# Side-chain chemistry at a minibinder interface with a DUF3301 protein

## The binding site

The target, a DUF3301 domain-containing protein from a Cellvibrionales bacterium, posed two chemical problems at one site. A long helix rich in leucine and aromatic residues offered a greasy surface to cover, while neighbouring strands and loops presented charges and backbone groups that needed polar partners.

Target sequence: MSLSIYHILFLSLGLLLGWYFFSELKVRELTLQAARKHCQLMQVQLLDQSVGLYRVWFKRGADKRLHWWRNYQFEFTSTGEERYQGFIIVLGNRVESIDLGVHKFPDQEN

Starting binder sequence: DHEEYLFFKKLSLILFKIIMELIKLRELELLRNVRNSPYARRNPEYRREREERIRRETLRPMRPIFIIMIIHLKIMDYAAAQ

The two are predicted to dock like this:
């Protein structure tokens, strides 16, 4: 008994959607952990303890293979009265960069 | 045959609905985190802006899923016509 075309189409759909969904969940958790660590090192507070997917594209990694390029956005505060935006770029499963953008340094003299 | 087509079409629509609900649950989790944030409690303008941004960001991953759904259903209809 062979598989019908409908069995093949549904299996393909399930694999594609599963791959899409689980890849996003894995990378989102990795990105959140990186944002928490970086904000802790820079002595700023990560607002909402979350990151948002800002942009998705394809880019070629160092191994010359195409990978998902993900740009996550988060917000942080240095003094508690203002907020700034930061961005994390993830290529595949690796954090490529963390950019805190323009912000004022926290007052460390007090 | 036609019964098989209807069966898998129904399964495909259920799967798409499930994936959409999972994305919506993630939106609800993010909205809850903002409402529990001490900074957001002190800054209602920030809370409203962040909540609106979260709702927009939920739509972004839904677009590829809608496109996949449309393509999948069209391929199923083509296969049924053969």
């Amino acid at each position: 008994m062979s598989l019908s075309i409908y069995h093949i189409l549904f299996l393909s759909l399930g694999l594609l959607l599963g791959w899409y969904f689980f890849s996003e969940l894995k990378v989102r958790e990795l990105t959140l952990q990186a944002a928490r660590k970086h904000c802790q090192l820079m002595q700023v507070q990560l607002l909402d303890q979350s990151v948002g997917l800002y942009r998705v594209w394809f880019k070629r990694g160092a191994d010359k293979r195409l990978h998902w390029w993900r740009n996550y956005q988060f917000e942080f505060t240095s003094t508690g009265e203002e907020r700034y935006q930061g961005f994390i770029i993830v290529l595949g499963n690796r954090v490529e960069s963390i950019d805190l953008g323009v912000h004022k340094f926290p007052d460390q003299e007090n | 045959d036609h019964e098989e087509y209807l069966f898998f079409k129904k399964l495909s629509l259920i799967l798409f609905k499930i994936i959409m609900e999972l994305i919506k649950l993630r939106e609800l989790e993010l909205l809850r985190n903002v409402r529990n944030s001490p900074y957001a409690r002190r800054n209602p303008e920030y809370r409203r802006e962040r909540e609106e941004r979260i709702r927009r960001e939920t739509l972004r991953p839904m677009r590829p899923i809608f496109i996949i759904m449309i393509i999948h259903l069209k391929i199923m209809d083509y296969a049924a016509a053969q």

The 82-residue binder met the target helix with its first and third helices, while its second helix and the start of its third faced the strands and loops. All structures were computed, and every verdict on binding came from a predicted score for the interface, not from measurement. Each candidate was made from, and compared with, the best design so far, termed the parent.

## Along the target helix

The first candidate, P64H, was superior by the score and became the parent. Pro64, in the binder's third helix, had only grazed target Tyr20, whereas histidine packed against it and formed a hydrogen bond. A polar aromatic ring plausibly suited both the ring and the hydroxyl of tyrosine. Binder Ile19 also gained packing on target Leu17 and Phe21, although two hydrogen bonds involving backbone were lost.

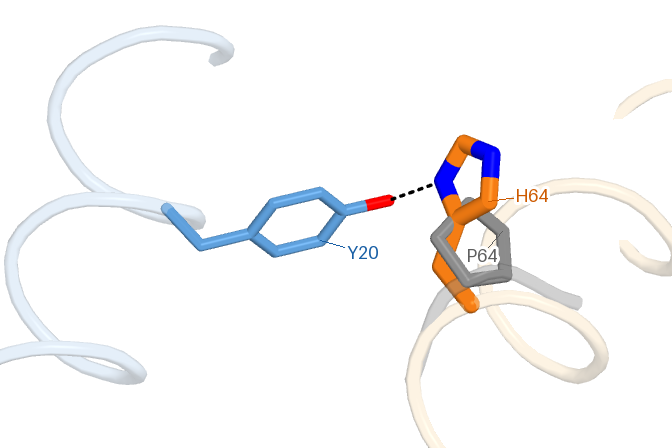
P64H beside target Tyr20, with the old side chain in gray, the new one in orange and target residues in blue. Only one of the repeated predictions is pictured each time, with dashes for its possible hydrogen bonds; the discussion ignores those that don't recur across predictions.

A79V left the score essentially unchanged. Near the binder's C-terminus, valine kept alanine's contact with target Ile5 and added Tyr6, but binder Phe16 lost target Leu13. The extra packing brought no net benefit.

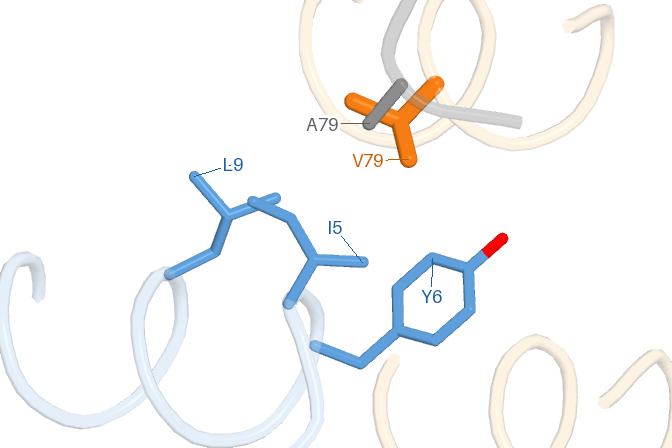
A79V with target Ile5, Tyr6 and Leu9.

By the score, L11P was inferior. Both residues packed on target Phe10 from the binder's first helix, so the local contact did not explain the result. Proline can distort a helix, and in this parent it may have shifted the fit unfavorably.

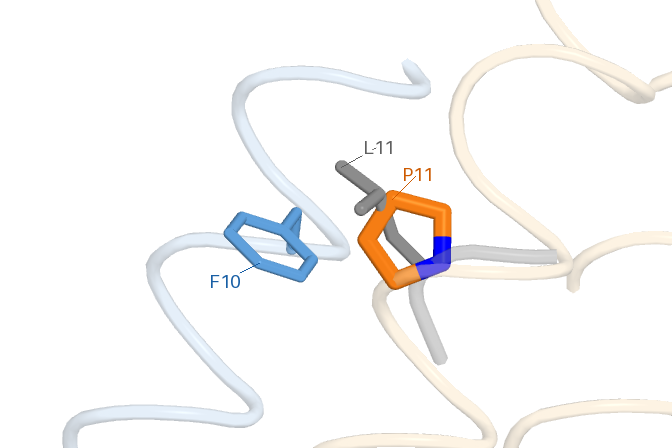
L11P beside target Phe10.

## Across the strands and helix

R53Q/E57F/H72V proved far inferior, and no reliable binding arrangement was predicted. In the parent, binder Arg53 formed a salt bridge with target Glu75, binder Glu57 hydrogen-bonded to the backbone of target Leu53, and binder His72 packed on target Leu9 and Leu13. The edits disturbed both regions at once, and their effects could not be separated.

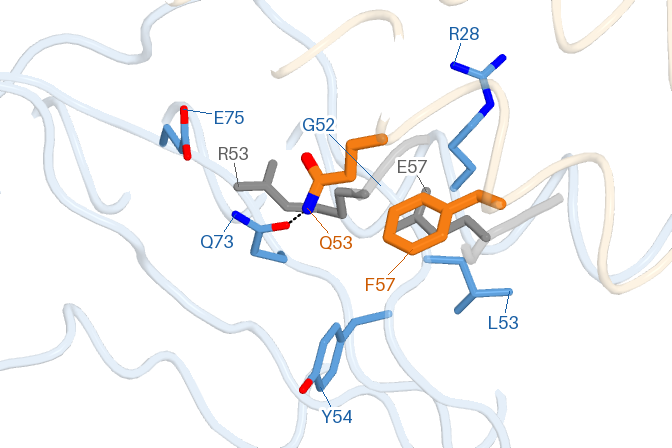
E57F and R53Q with target Arg28, Gly52, Leu53, Tyr54, Gln73 and Glu75.

With S12Q, the score was comparable to the parent's. Ser12, in the binder's first helix, lay at the fringe of target Phe10 and Leu13. The longer glutamine packed on Leu13, but binder Phe16 and Ile19 each lost a contact, perhaps cancelling the gain.

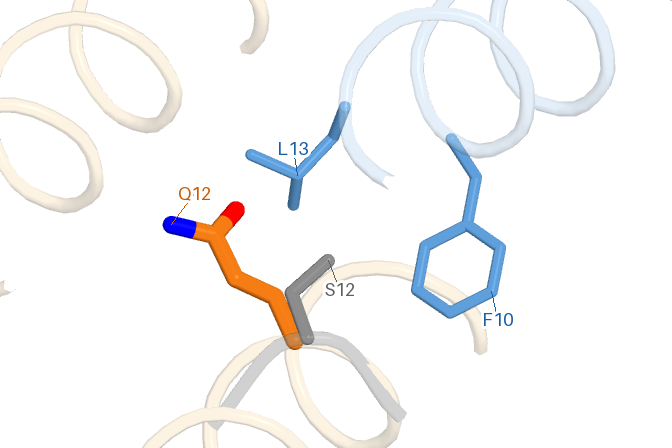
S12Q near target Phe10 and Leu13.

The candidate D1S/F16Y/E49D was inferior by the score. Binder residue 1 remained peripheral, Tyr16 still packed on target Leu13, and the shorter Asp49 kept the salt bridge to target Arg83. Packing on target Leu9 and Leu17 diminished elsewhere, but no single edit could be blamed.

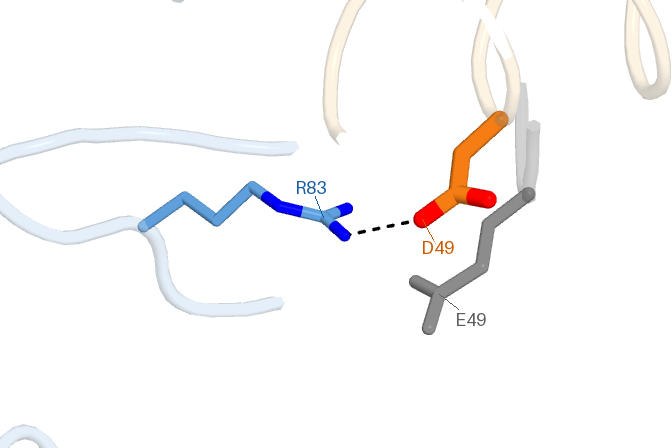
E49D beside target Arg83.

E57T also gave an inferior score. Binder Glu57 had packed on target Gly52 and hydrogen-bonded to the Leu53 backbone, while threonine made only glancing contact with Leu53. The short, branched side chain probably lacked the reach to engage this strand.

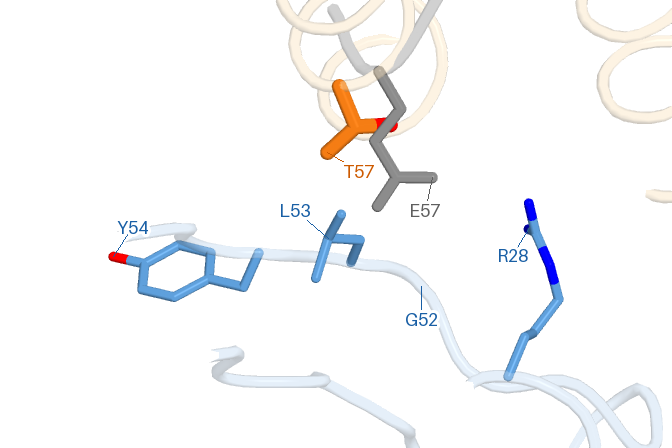
E57T with target Arg28, Gly52, Leu53 and Tyr54.

## Around target Phe10 and Tyr20

L11P/S37G/P61H was superior by the score, and all three edits were carried forward. Binder Pro11 still packed on target Phe10, and Gly37 gave up the loop serine's hydrogen bond to target Asp48. Where binder Pro61 had scarcely reached target Tyr20, His61 hydrogen-bonded to it and packed on Glu24. The binder's first helix gained contacts with target Leu17, Phe21 and Leu25, while its Arg53 lost the bridge to target Glu75. A second histidine at Tyr20 was chemically plausible as a benefit, but the gain belonged to the combination.

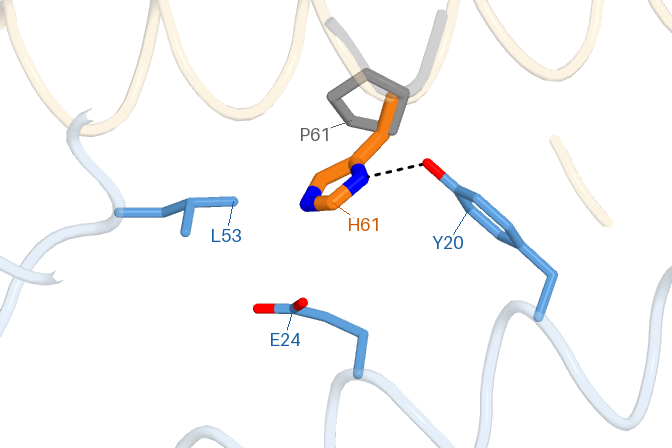
P61H with target Tyr20, Glu24 and Leu53.

I68L made no appreciable difference to the score. In the binder's third helix, either isomer packed on target Leu16, suggesting that this hydrophobic contact was insensitive to branching.

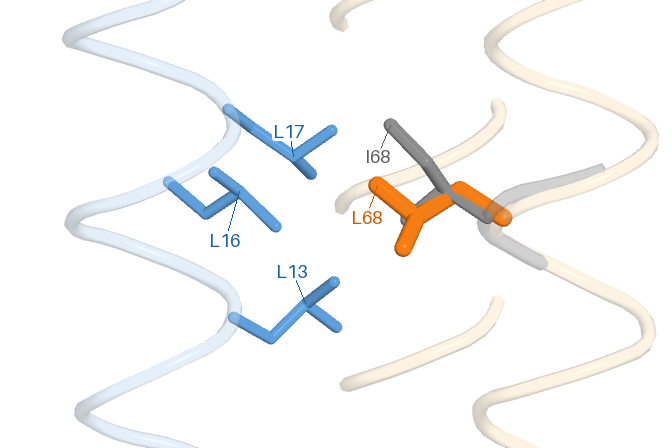
I68L among target Leu13, Leu16 and Leu17.

The reversion P11L was inferior by the score. Contact with target Phe10 persisted, but binder Phe16, Leu22 and Arg26 lost their recently acquired packing on target Leu17, Phe21 and Leu25. Proline thus helped alongside Gly37 and His61, although it had hurt without them. It may have acted through the placement of the whole first helix.

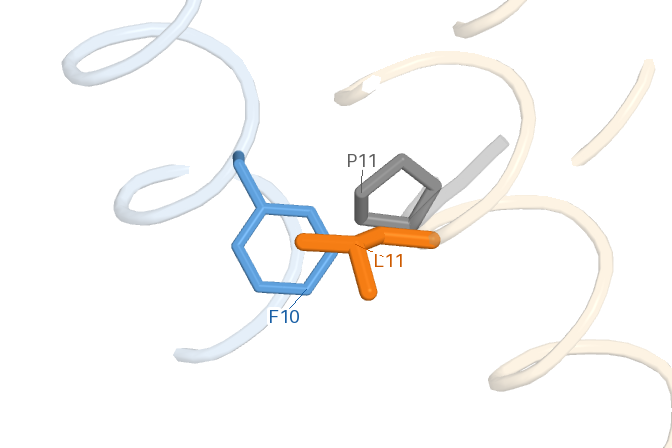
P11L beside target Phe10.

## The ends of the site and its polar patch

E4D/Y46I/M76L scored as far inferior to the parent. Binder Asp4 lost glutamate's hydrogen bond to target Ser4, while Leu76 kept target Tyr6 and added Leu9. Binder Tyr46 had packed on target Leu47, Glu75 and Arg83 and hydrogen-bonded to the Leu47 backbone; isoleucine retained only Arg83. Losing the broad ring and its hydroxyl was a plausible cause, though it was not tested alone.

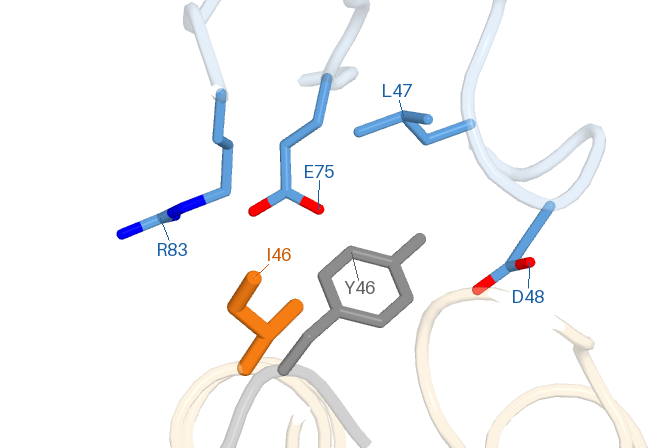
Y46I with target Leu47, Asp48, Glu75 and Arg83.

S12T was on a par with the parent. Like serine, the binder's threonine stayed at the margin of target Phe10 and Leu13, and the added methyl group appeared to be tolerated.

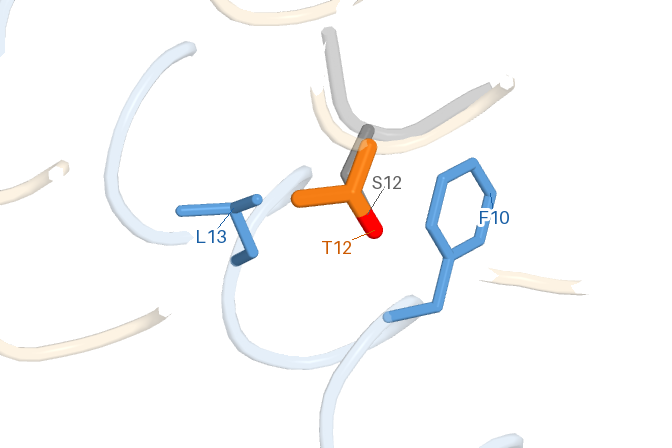
S12T near target Phe10 and Leu13.

For E57Y, the score was markedly inferior. In this parent, binder Glu57 formed a salt bridge with target Arg28, despite lying near the like-charged Glu24. Tyrosine kept the packing on target Leu53 but not the bridge, and binder Tyr46, Arg53 and His64 also lost contacts. Together with the threonine result, this suggested a need for a long, flexible, acidic side chain.

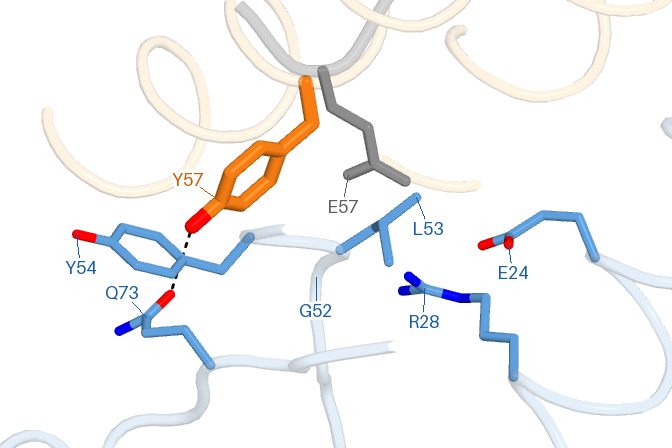
E57Y with target Glu24, Arg28, Gly52, Leu53, Tyr54 and Gln73.

The charge reversal R53E left the score about level. Binder Arg53 had packed on target Gly52 and Gln73 and hydrogen-bonded to the latter, whereas glutamate hardly reached Gln73. These contacts evidently contributed little in this parent.

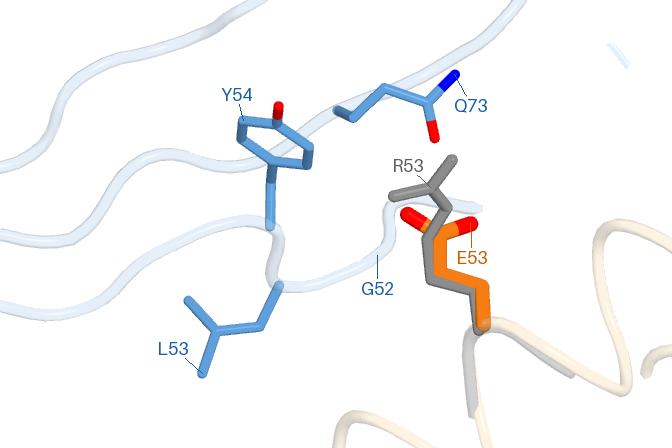
R53E with target Gly52, Leu53, Tyr54 and Gln73.

H61R was likewise neither superior nor inferior. The binder's arginine exchanged histidine's hydrogen bond to target Tyr20 for packing on it and a salt bridge to Glu24. It also approached the positive target Arg28, which may have offset the new attraction.

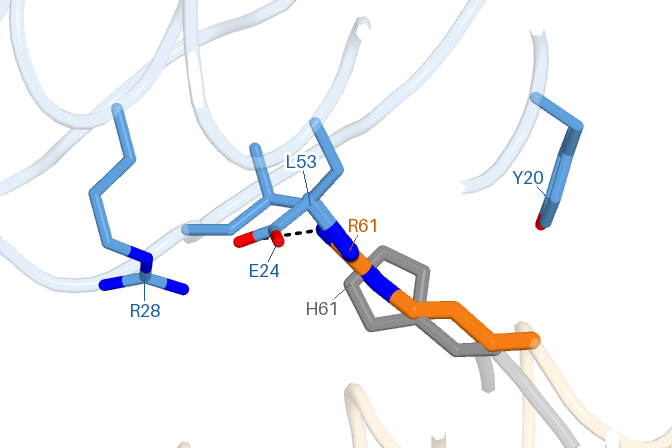
H61R with target Tyr20, Glu24, Arg28 and Leu53.

## The hydrophobic face of the target helix

S12L was far inferior by the score. Leucine packed on target Leu13, but binder Pro11 lost target Phe10, and binder Ile19 and Leu22 lost target Phe21. Since glutamine had reached Leu13 without penalty in an earlier parent, length alone seemed an unlikely cause. The bulky, nonpolar branch may have displaced the first helix.

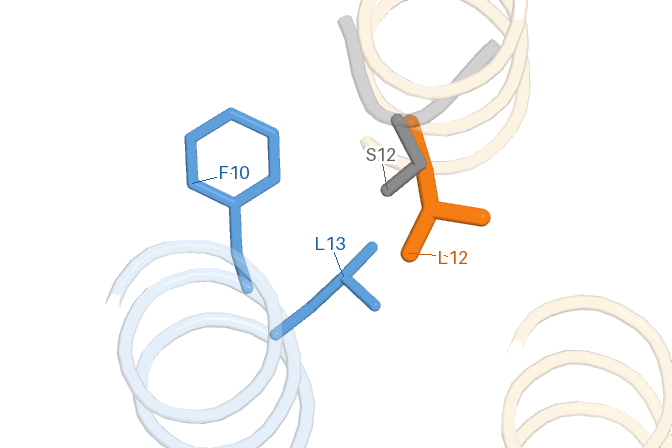
S12L near target Phe10 and Leu13.

D1S/I19F/A79V yielded much the same score as the parent. Binder Ser1 stayed peripheral, Val79 added target Ile5, and Phe19 added target Gly18 to its contacts with Leu17 and Phe21. Binder Phe16, however, lost target Leu13 and Leu17, so the extra bulk seemed mainly to redistribute the packing.

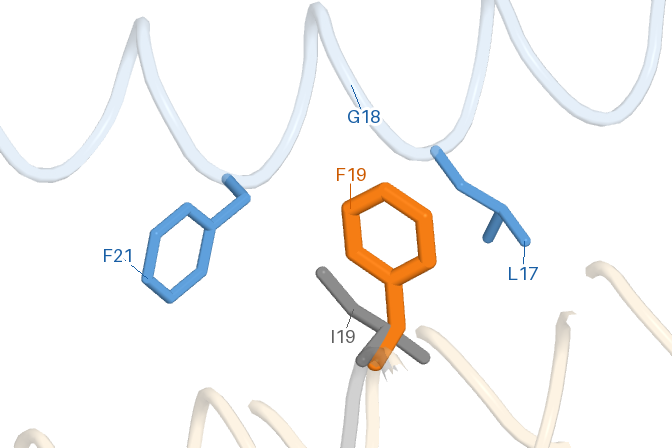
I19F with target Leu17, Gly18 and Phe21.

H64P/F66S/A79V was substantially inferior by the score. Restoring binder Pro64 removed the hydrogen bond and packing at target Tyr20. Binder residue 66 had no consistent target contact in either form, and Val79 again added target Ile5. Loss of His64 was the likeliest cause, given its earlier benefit alone, although F66S could have affected the binder's own fold.

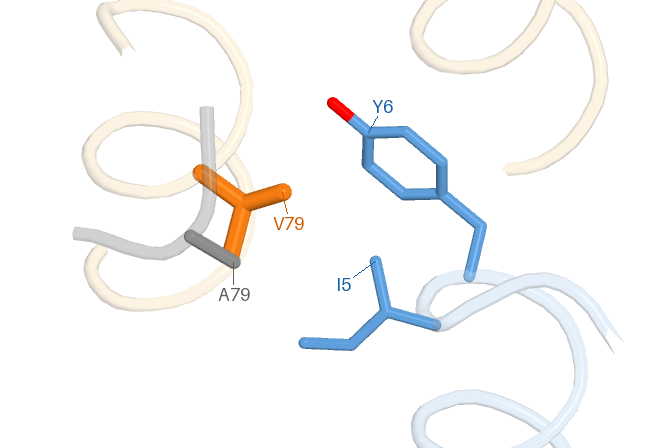
A79V with target Ile5 and Tyr6.

## What the target asks of a binder

The best design carried L11P/S37G/P61H/P64H. It was far superior to the start by the score, and its interface was predicted with confidence.

Final binder sequence: DHEEYLFFKKPSLILFKIIMELIKLRELELLRNVRNGPYARRNPEYRREREERIRRETLRHMRHIFIIMIIHLKIMDYAAAQ

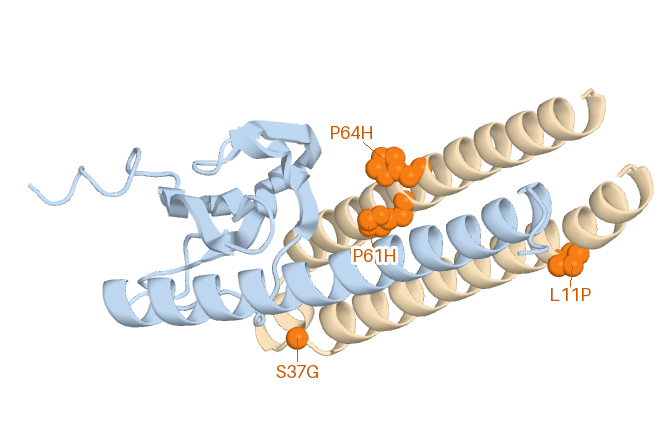
The final complex, with the target in pale blue, the binder in pale orange and side chains that differ from the start as orange spheres.

The predictions favored continuous, largely hydrophobic cover of the target helix from Tyr6 to Phe21, supplied by binder residues including Phe8, Leu15, Phe16, Ile19, Leu22 and Ile68. At target Tyr20 they favored a ring able to hydrogen-bond, most clearly binder His64, with histidine or arginine at binder position 61. Near target Arg28 and Leu53 they favored the reach and charge of binder Glu57. Binder Tyr46, against target Leu47, Glu75 and Arg83, appeared worth keeping on less direct evidence.

The edits to avoid were threonine or tyrosine at binder position 57, leucine at 12, where polar residues were tolerated, and probably proline at 64. Proline at 11 was favored only in the background containing Gly37 and His61. Added bulk at binder positions 19 and 79 brought no predicted gain in the candidates tried, and new contacts were worth little when packing was lost elsewhere along the target helix.